# A nanobody at the edge of a strand: binding the EcoPI Mod protein

How does a single loop hold a surface where exposed backbone, greasy side chains and charges of both signs lie close together? Backbone needs hydrogen-bond partners, nonpolar groups need cover, and a charge that suits one neighbour may repel the next. That is the problem posed by our target, the Mod protein of the type III restriction-modification system EcoPI from Campylobacter, or possibly one domain of it.

The target sequence: MTALLTTFAVYDGIKLTDEPKRVDLEGYEGYYAQKKLYLINENFNGKNLKALVEKIDSDKEFAPEKIVIYEPSFESSRWRELDEVIKNYANKKNLQISLIARH

The starting nanobody: EVQLVESGGGLVQPGGSLRLSCTASGMIYNIKSMGWYRQAPGNQRELAATISGGGSTNYADSVKGRFTISRDKNTVYLQMNSLKPEDTAVYYCHLLLREGPNVEHEYWGQGTQVTVSS

Structures and outcomes here are all computed, with each mutation's effect inferred from how a predictive model rates the interface. Numbering runs sequentially along each chain, without an antibody scheme. Mutations always belong to the binder, and each round is compared with the parent, the best design so far.

## CDR3 along the target's strand

At the start, binder residues 102, 104 and 106 in CDR3 pair their backbone with the target's Leu99 to His103. The binder's Val103 and His105 touch target Trp79 on a nearby helix, while its framework residues Arg45 and Trp108 rest on target Tyr11.

Does E99S+N102I+E106Q increase predicted binding, decrease it, or leave it unchanged? It decreases it. In the parent, binder Glu99 and Glu106 form salt bridges with target Arg80 and Arg102, and binder Asn102 pairs with the backbone of target Leu99. The variant has no reliable pose, so its contacts are unknown, but neutralizing both acids is a plausible cost.

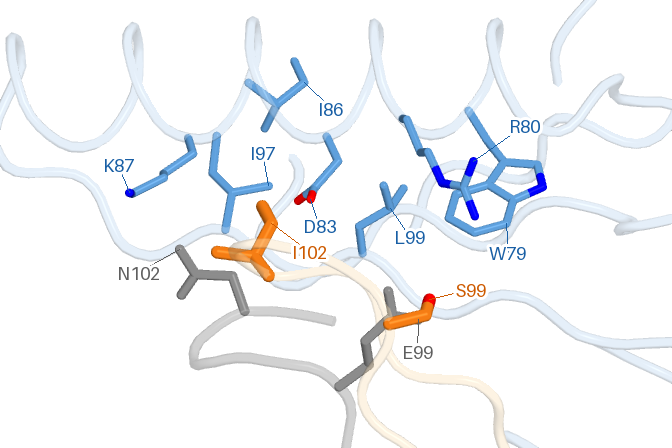
N102I and E99S near target Arg80, Asp83 and Leu99, with old side chains gray, new ones orange and target residues blue. Only one of the repeated predictions is pictured each time, with dashes for its possible hydrogen bonds; the text counts only contacts that most of the models share.

Can E104D+E106R+Y107Q be expected to help engage the target? No, it is predicted to hurt, and the model cannot place the binder with confidence. Arginine brings a positive charge where the binder's glutamate met target Arg102, and glutamine replaces the ring that lay on target His103. Repulsion is a reasonable suspicion, though the mutations cannot be separated.

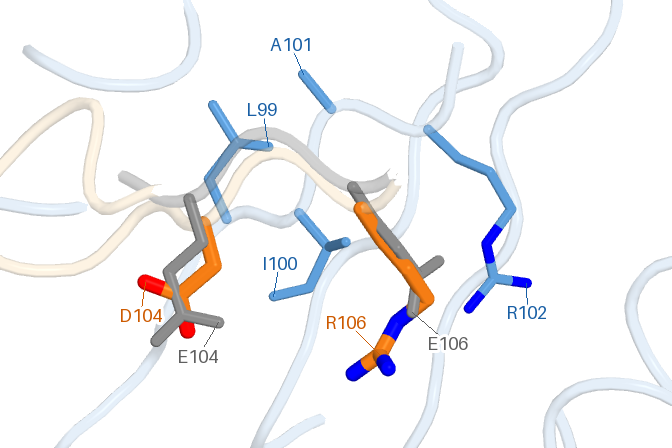
E106R and E104D laid onto the parent's pose, beside target Ile100 and Arg102.

How is modelled binding affected by E104Y+H105Y+E106S? Negatively, again without a dependable pose. Binder Glu104 had rested on target Ile100, and binder His105 against target Trp79, Ala101 and His103. Tyrosines may crowd these places, and serine cannot keep the salt bridge to target Arg102.

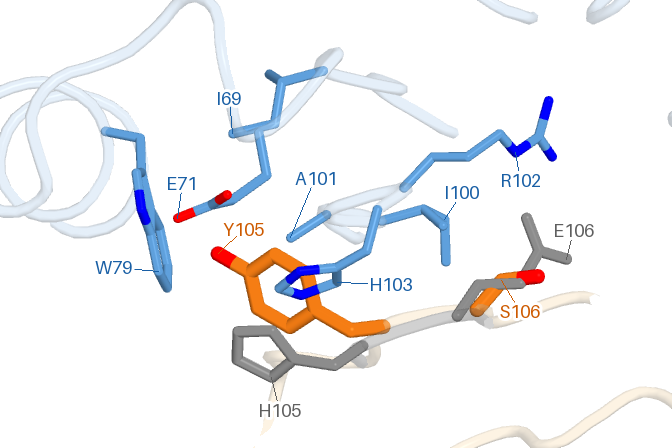
H105Y and E106S laid onto the parent's pose, near target Trp79, Arg102 and His103.

With N102H+H105A+E106D, does predicted binding rise, fall or hold? It falls, and the pose becomes uncertain. Aspartate keeps the charge at binder position 106, so preserving that charge is not enough. Alanine removes the binder's His105 ring, which packed on the target and hydrogen-bonded to its His103, and that may contribute.

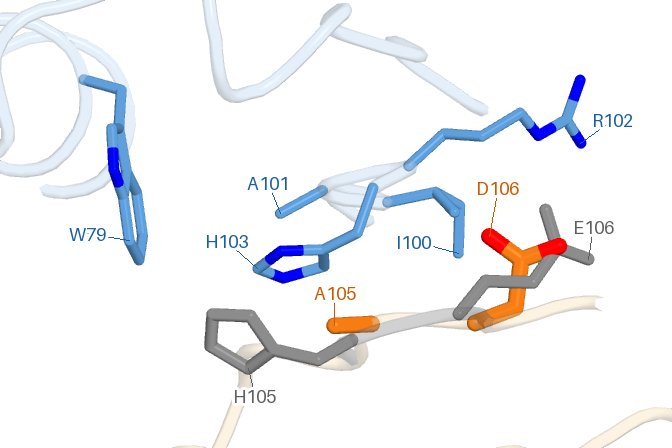
E106D and H105A laid onto the parent's pose, near target Trp79, Arg102 and His103.

Should we expect V103A+H105N+Y107F to be beneficial? No, it computes as detrimental, with no trustworthy placement. The binder side chains that covered target Trp79 both shrink, and phenylalanine lacks the hydroxyl of binder Tyr107, which had hydrogen-bonded to target His103. Thinner packing is one possible explanation.

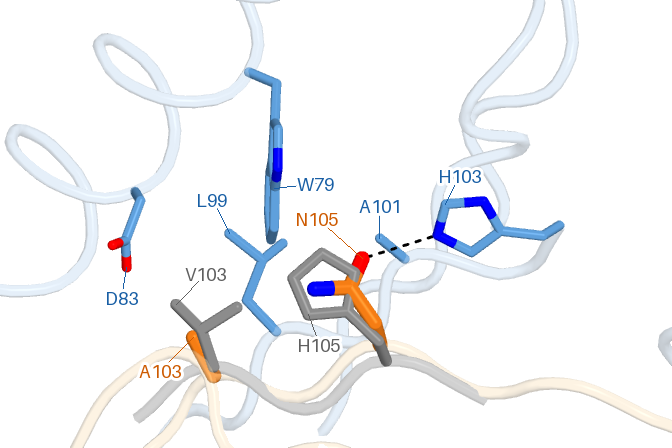
H105N and V103A near target Trp79, Asp83 and His103.

What does E99R+N102Y+Y107K do to predicted binding? It weakens it. Binder position 99 turns positive where it had paired with target Arg80, position 102 gains bulk, and position 107 loses the ring that met target His103. With no settled pose, we cannot say which matters.

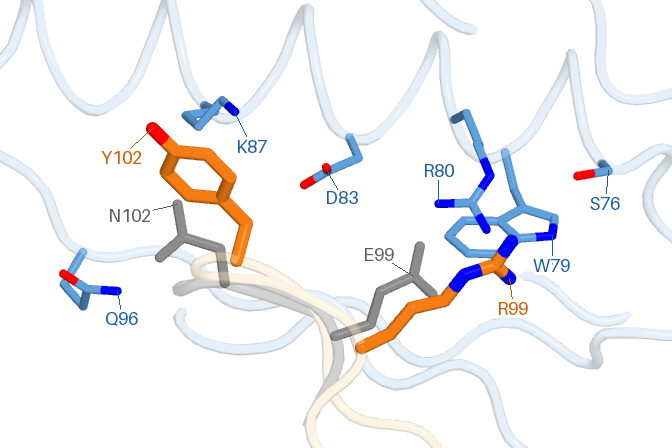
N102Y and E99R laid onto the parent's pose, near target Arg80, Asp83 and Lys87.

Is modelled binding higher, lower or the same with E104Y+H105T+Y107I? Lower, and the binder's position is unresolved. Both binder rings that touched target His103 give way to branched side chains, while a tyrosine replaces the glutamate on target Ile100. The loop may simply fit the strand less well.

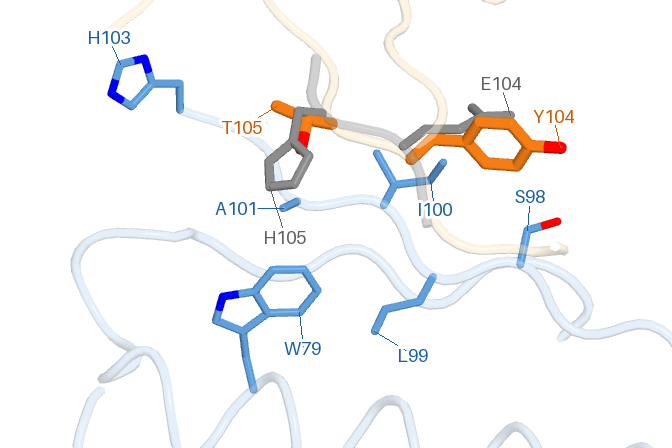
E104Y and H105T near target Trp79, Ile100 and His103.

Can V103M+E104R+Y107N count as a predicted benefit? No, it is a setback, and no convincing complex emerges. Methionine lengthens the binder side chain on target Trp79 and Asp83, arginine reverses the charge over target Ile100, and asparagine removes the ring on target His103. Any of these could be responsible, and the starting design remains the parent.

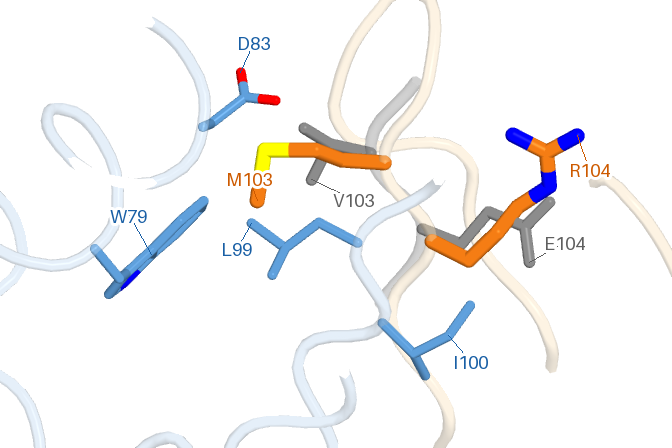
E104R and V103M laid onto the parent's pose, near target Trp79, Asp83 and Ile100.

## The charges and their neighbours

How is predicted binding affected by E106Q alone? Negatively, with the pose again in doubt. Glutamine has nearly glutamate's shape and can make the same backbone hydrogen bonds, but it has no charge. We can infer that the salt bridge to target Arg102 helps anchor the loop. This may also partly explain the earlier combinations that removed the acid.

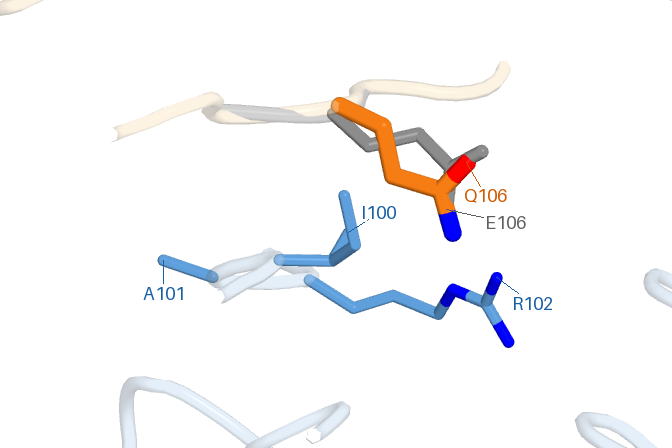
E106Q laid onto the parent's pose, beside target Ile100, Ala101 and Arg102.

Does E99K+V103L+E104A raise predicted binding, lower it, or leave it alone? It raises it, and this design becomes the parent. Binder Lys99 trades the salt bridge with target Arg80 for one with target Glu71, and packs on target Trp79. Binder Leu103 keeps valine's contacts and reaches on to target Leu99, Ile100 and Ala101, spanning helix and strand, while its backbone bonds to target Asp83. Binder Ala104 retains the strand pairing, which needs no long side chain.

The neighbours adjust too. Binder Asn102 gives up its backbone pairing with target Leu99 for bonds to target Asp83 and Ile97, and binder Arg45 loses its hydrogen bond to target Tyr11. The gain belongs to the set as a whole.

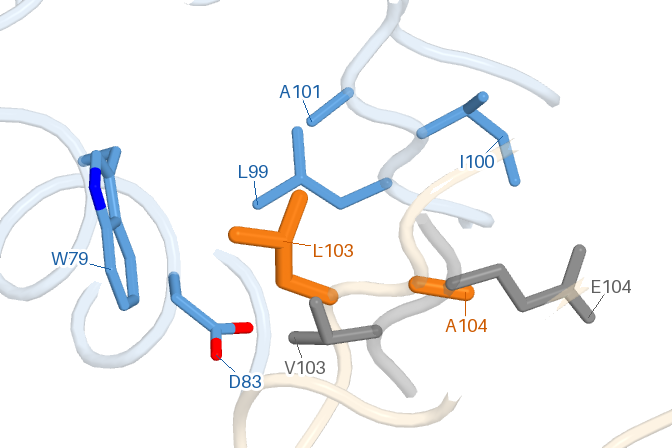
V103L and E104A among target Trp79, Asp83, Leu99, Ile100 and Ala101.

Is H105M expected to benefit engagement? Yes, it is, and it is carried forward. In the current parent, binder His105 hydrogen-bonds to target Glu71 and packs on it and on target Ala101. Methionine gives up the bond but extends the packing to target Arg102 and His103. A flexible, nonpolar chain apparently fits this stretch better than the ring does.

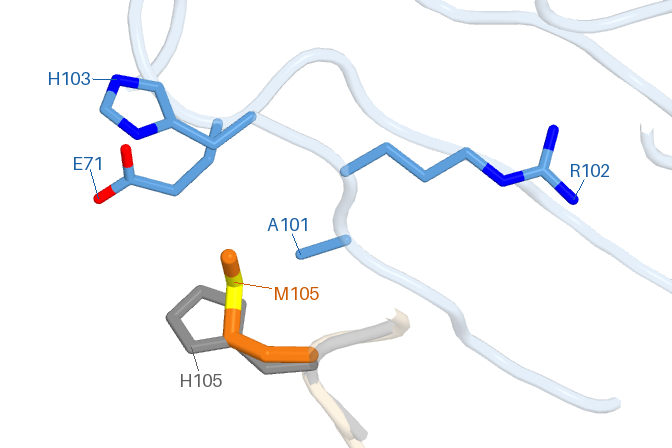
H105M beside target Glu71, Ala101, Arg102 and His103.

## The face against the helix

How does N102F affect modelled binding? It doesn't, really, so the parent stays. The binder's backbone bond to target Asp83 persists, the new ring lies on target Ile86 and Lys87, and binder Leu96 picks up target Ile100. The contacts do not explain why this added packing brings no clear gain.

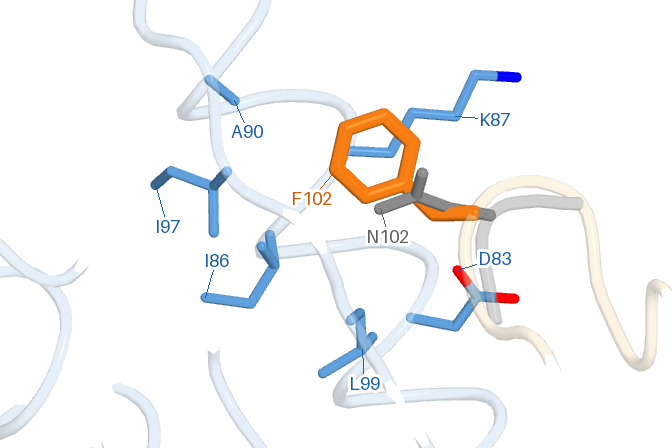
N102F near target Asp83, Ile86 and Lys87.

Does K99R+L103W+M105F send predicted binding up, down or nowhere? Sharply down. Binder Arg99 holds no lasting contact, so the salt bridge to target Glu71 goes. Binder Trp103 reaches target Leu82 but loses its backbone bond to target Asp83, as does binder Asn102. Binder Phe105 gains target Trp79 while letting go of target Arg102 and His103. The larger side chains may be pushing the loop out of place.

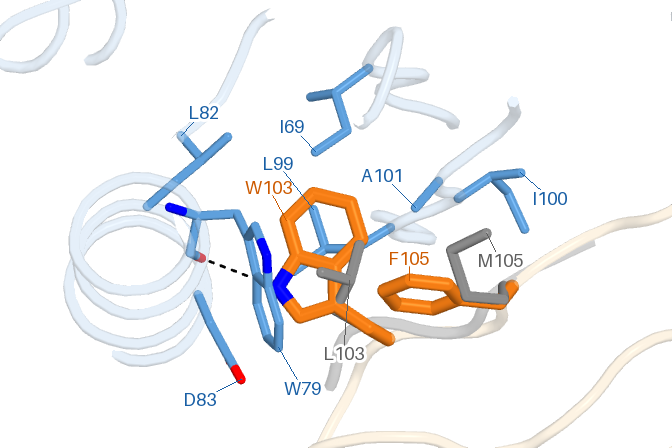
L103W and M105F near target Trp79, Leu82, Asp83 and Ala101.

Can M34T+N102F+E106D be regarded as helpful in the prediction? Yes, and it becomes the parent. Binder Phe102 now covers target Ile97 and Leu99 as well as Ile86 and Lys87. Binder Asp106 keeps glutamate's contacts, including the salt bridge to target Arg102, on a shorter arm. Binder position 34, in CDR1, has no stable contact before or after. Since N102F alone made little difference, the gain seems to need at least one of its companions, but we cannot tell which.

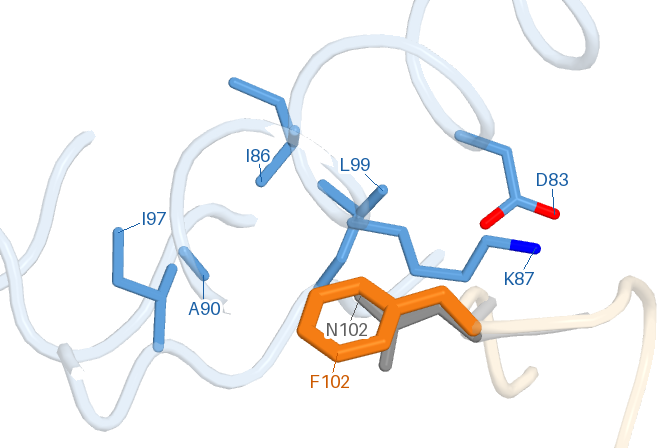
N102F among target Ile86, Lys87, Ile97 and Leu99.

What happens to predicted binding with F102N+L103V+D106E? It drops steeply. Binder Asn102 bonds to the backbone of target Ile97 but gives up the packing on target Ile86, Ile97 and Leu99. Binder Val103 falls short of target Ile100 and Ala101. Binder Glu106 keeps its salt bridge yet comes close to the like charge of target Asp12. Lost packing and added repulsion could both contribute.

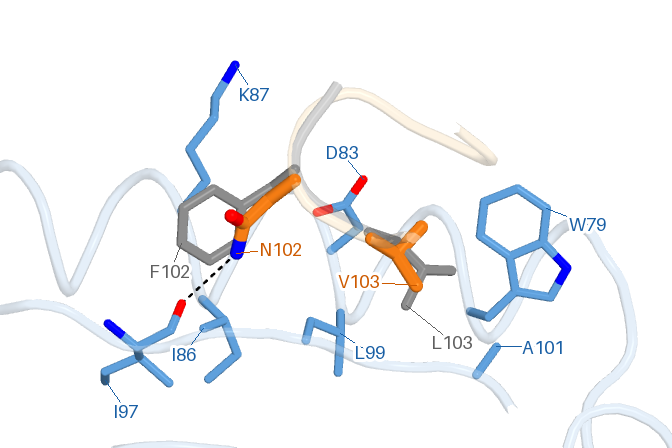
L103V and F102N near target Trp79, Ile86, Ile97 and Leu99.

Is computed binding increased, decreased or unchanged by P101R+F102Y+L103I? Essentially unchanged, and the parent is kept. Binder Pro101 only grazed the helix, whereas arginine forms a salt bridge with target Glu84 but sits near the positive target Lys87. Binder Tyr102 trades packing on target Ile86 for a bond to the backbone of target Ile97, and binder Ile103 keeps leucine's contacts while adding target Ile69. Gains and losses may cancel.

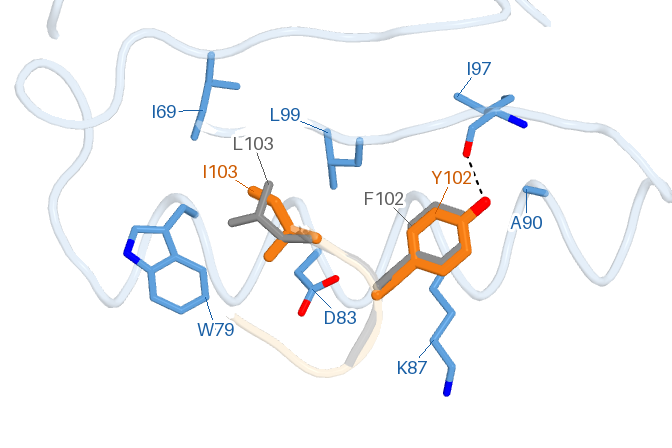
L103I and F102Y near target Ile69, Trp79, Lys87 and Ile97.

## Beside the target's Ile100 and Arg102

Can we expect L96T to improve engagement? No, it is predicted to be detrimental. Binder Leu96 only brushes target Ile100, and threonine makes no consistent contact. Binder Lys99 also loses its packing on target Ala101. Such small changes hardly explain the result, so leucine may be supporting the loop's shape.

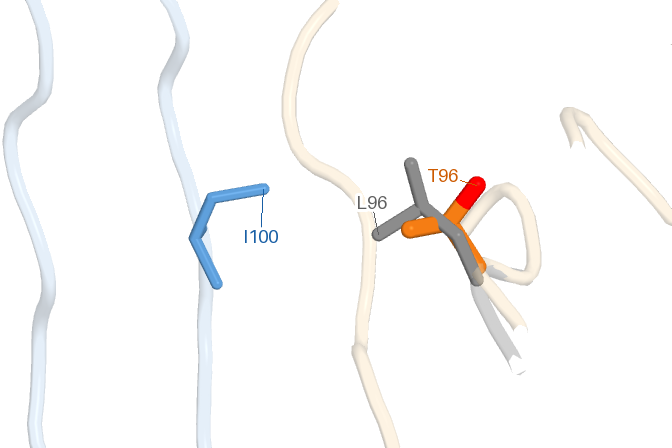
L96T beside target Ile100.

How is modelled binding affected by D106H? Very negatively, and no credible pose remains. Binder Asp106 had packed on target Ile100 and Arg102, paired with the backbone of target Ala101, and formed the salt bridge to Arg102. Histidine offers no negative charge, so, as with E106Q, losing that bridge is the likely cause.

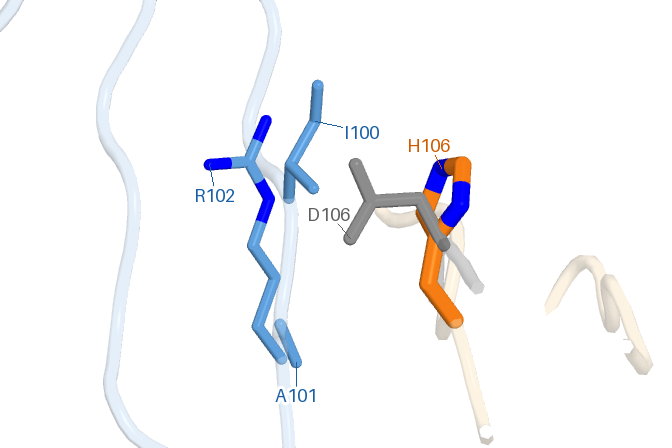
D106H near target Ile100, Ala101 and Arg102.

## What the site asks of a binder

The best design carries M34T+E99K+N102F+V103L+E104A+H105M+E106D. It has a confidently modelled interface and is predicted to bind far better than the start.

Its sequence: EVQLVESGGGLVQPGGSLRLSCTASGMIYNIKSTGWYRQAPGNQRELAATISGGGSTNYADSVKGRFTISRDKNTVYLQMNSLKPEDTAVYYCHLLLRKGPFLAMDYWGQGTQVTVSS

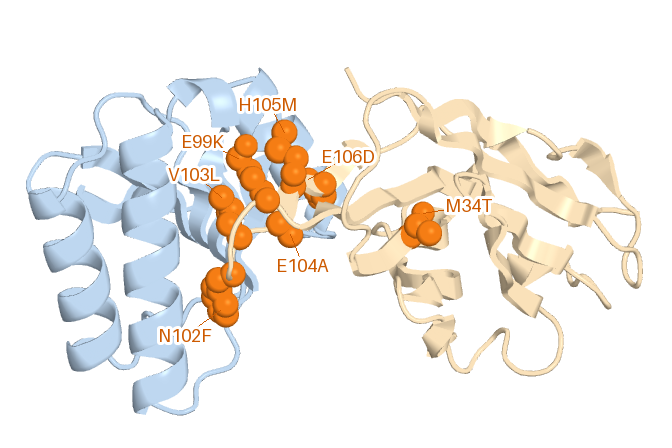
The whole final complex, with the target pale blue, the binder pale orange and side chains that differ from the start as orange spheres.

The predictions favor a CDR3 that pairs its backbone with the target's Leu99 and Ala101 through binder positions 104 and 106, and bonds to target Asp83 through the backbone of 102 and 103. Alanine suffices at 104. Position 106 wants an acid facing target Arg102, aspartate in the best design, and position 105 favors methionine along the strand. These two preferences rest on single mutations.

From combined mutations, the predictions also favor lysine at binder position 99 for target Glu71, leucine or isoleucine at 103 between target Trp79 and the strand, and an aromatic ring at 102, although that ring brings no clear gain alone. In the framework, binder Gln44 meets target Gly13 and Lys15, and binder Trp108 rests on target Tyr11.

In the binder, the predictions argue against removing the charge at 106, swapping Leu96 for threonine, or enlarging 99, 103 and 105 together, even where a bulkier side chain reaches more of the target.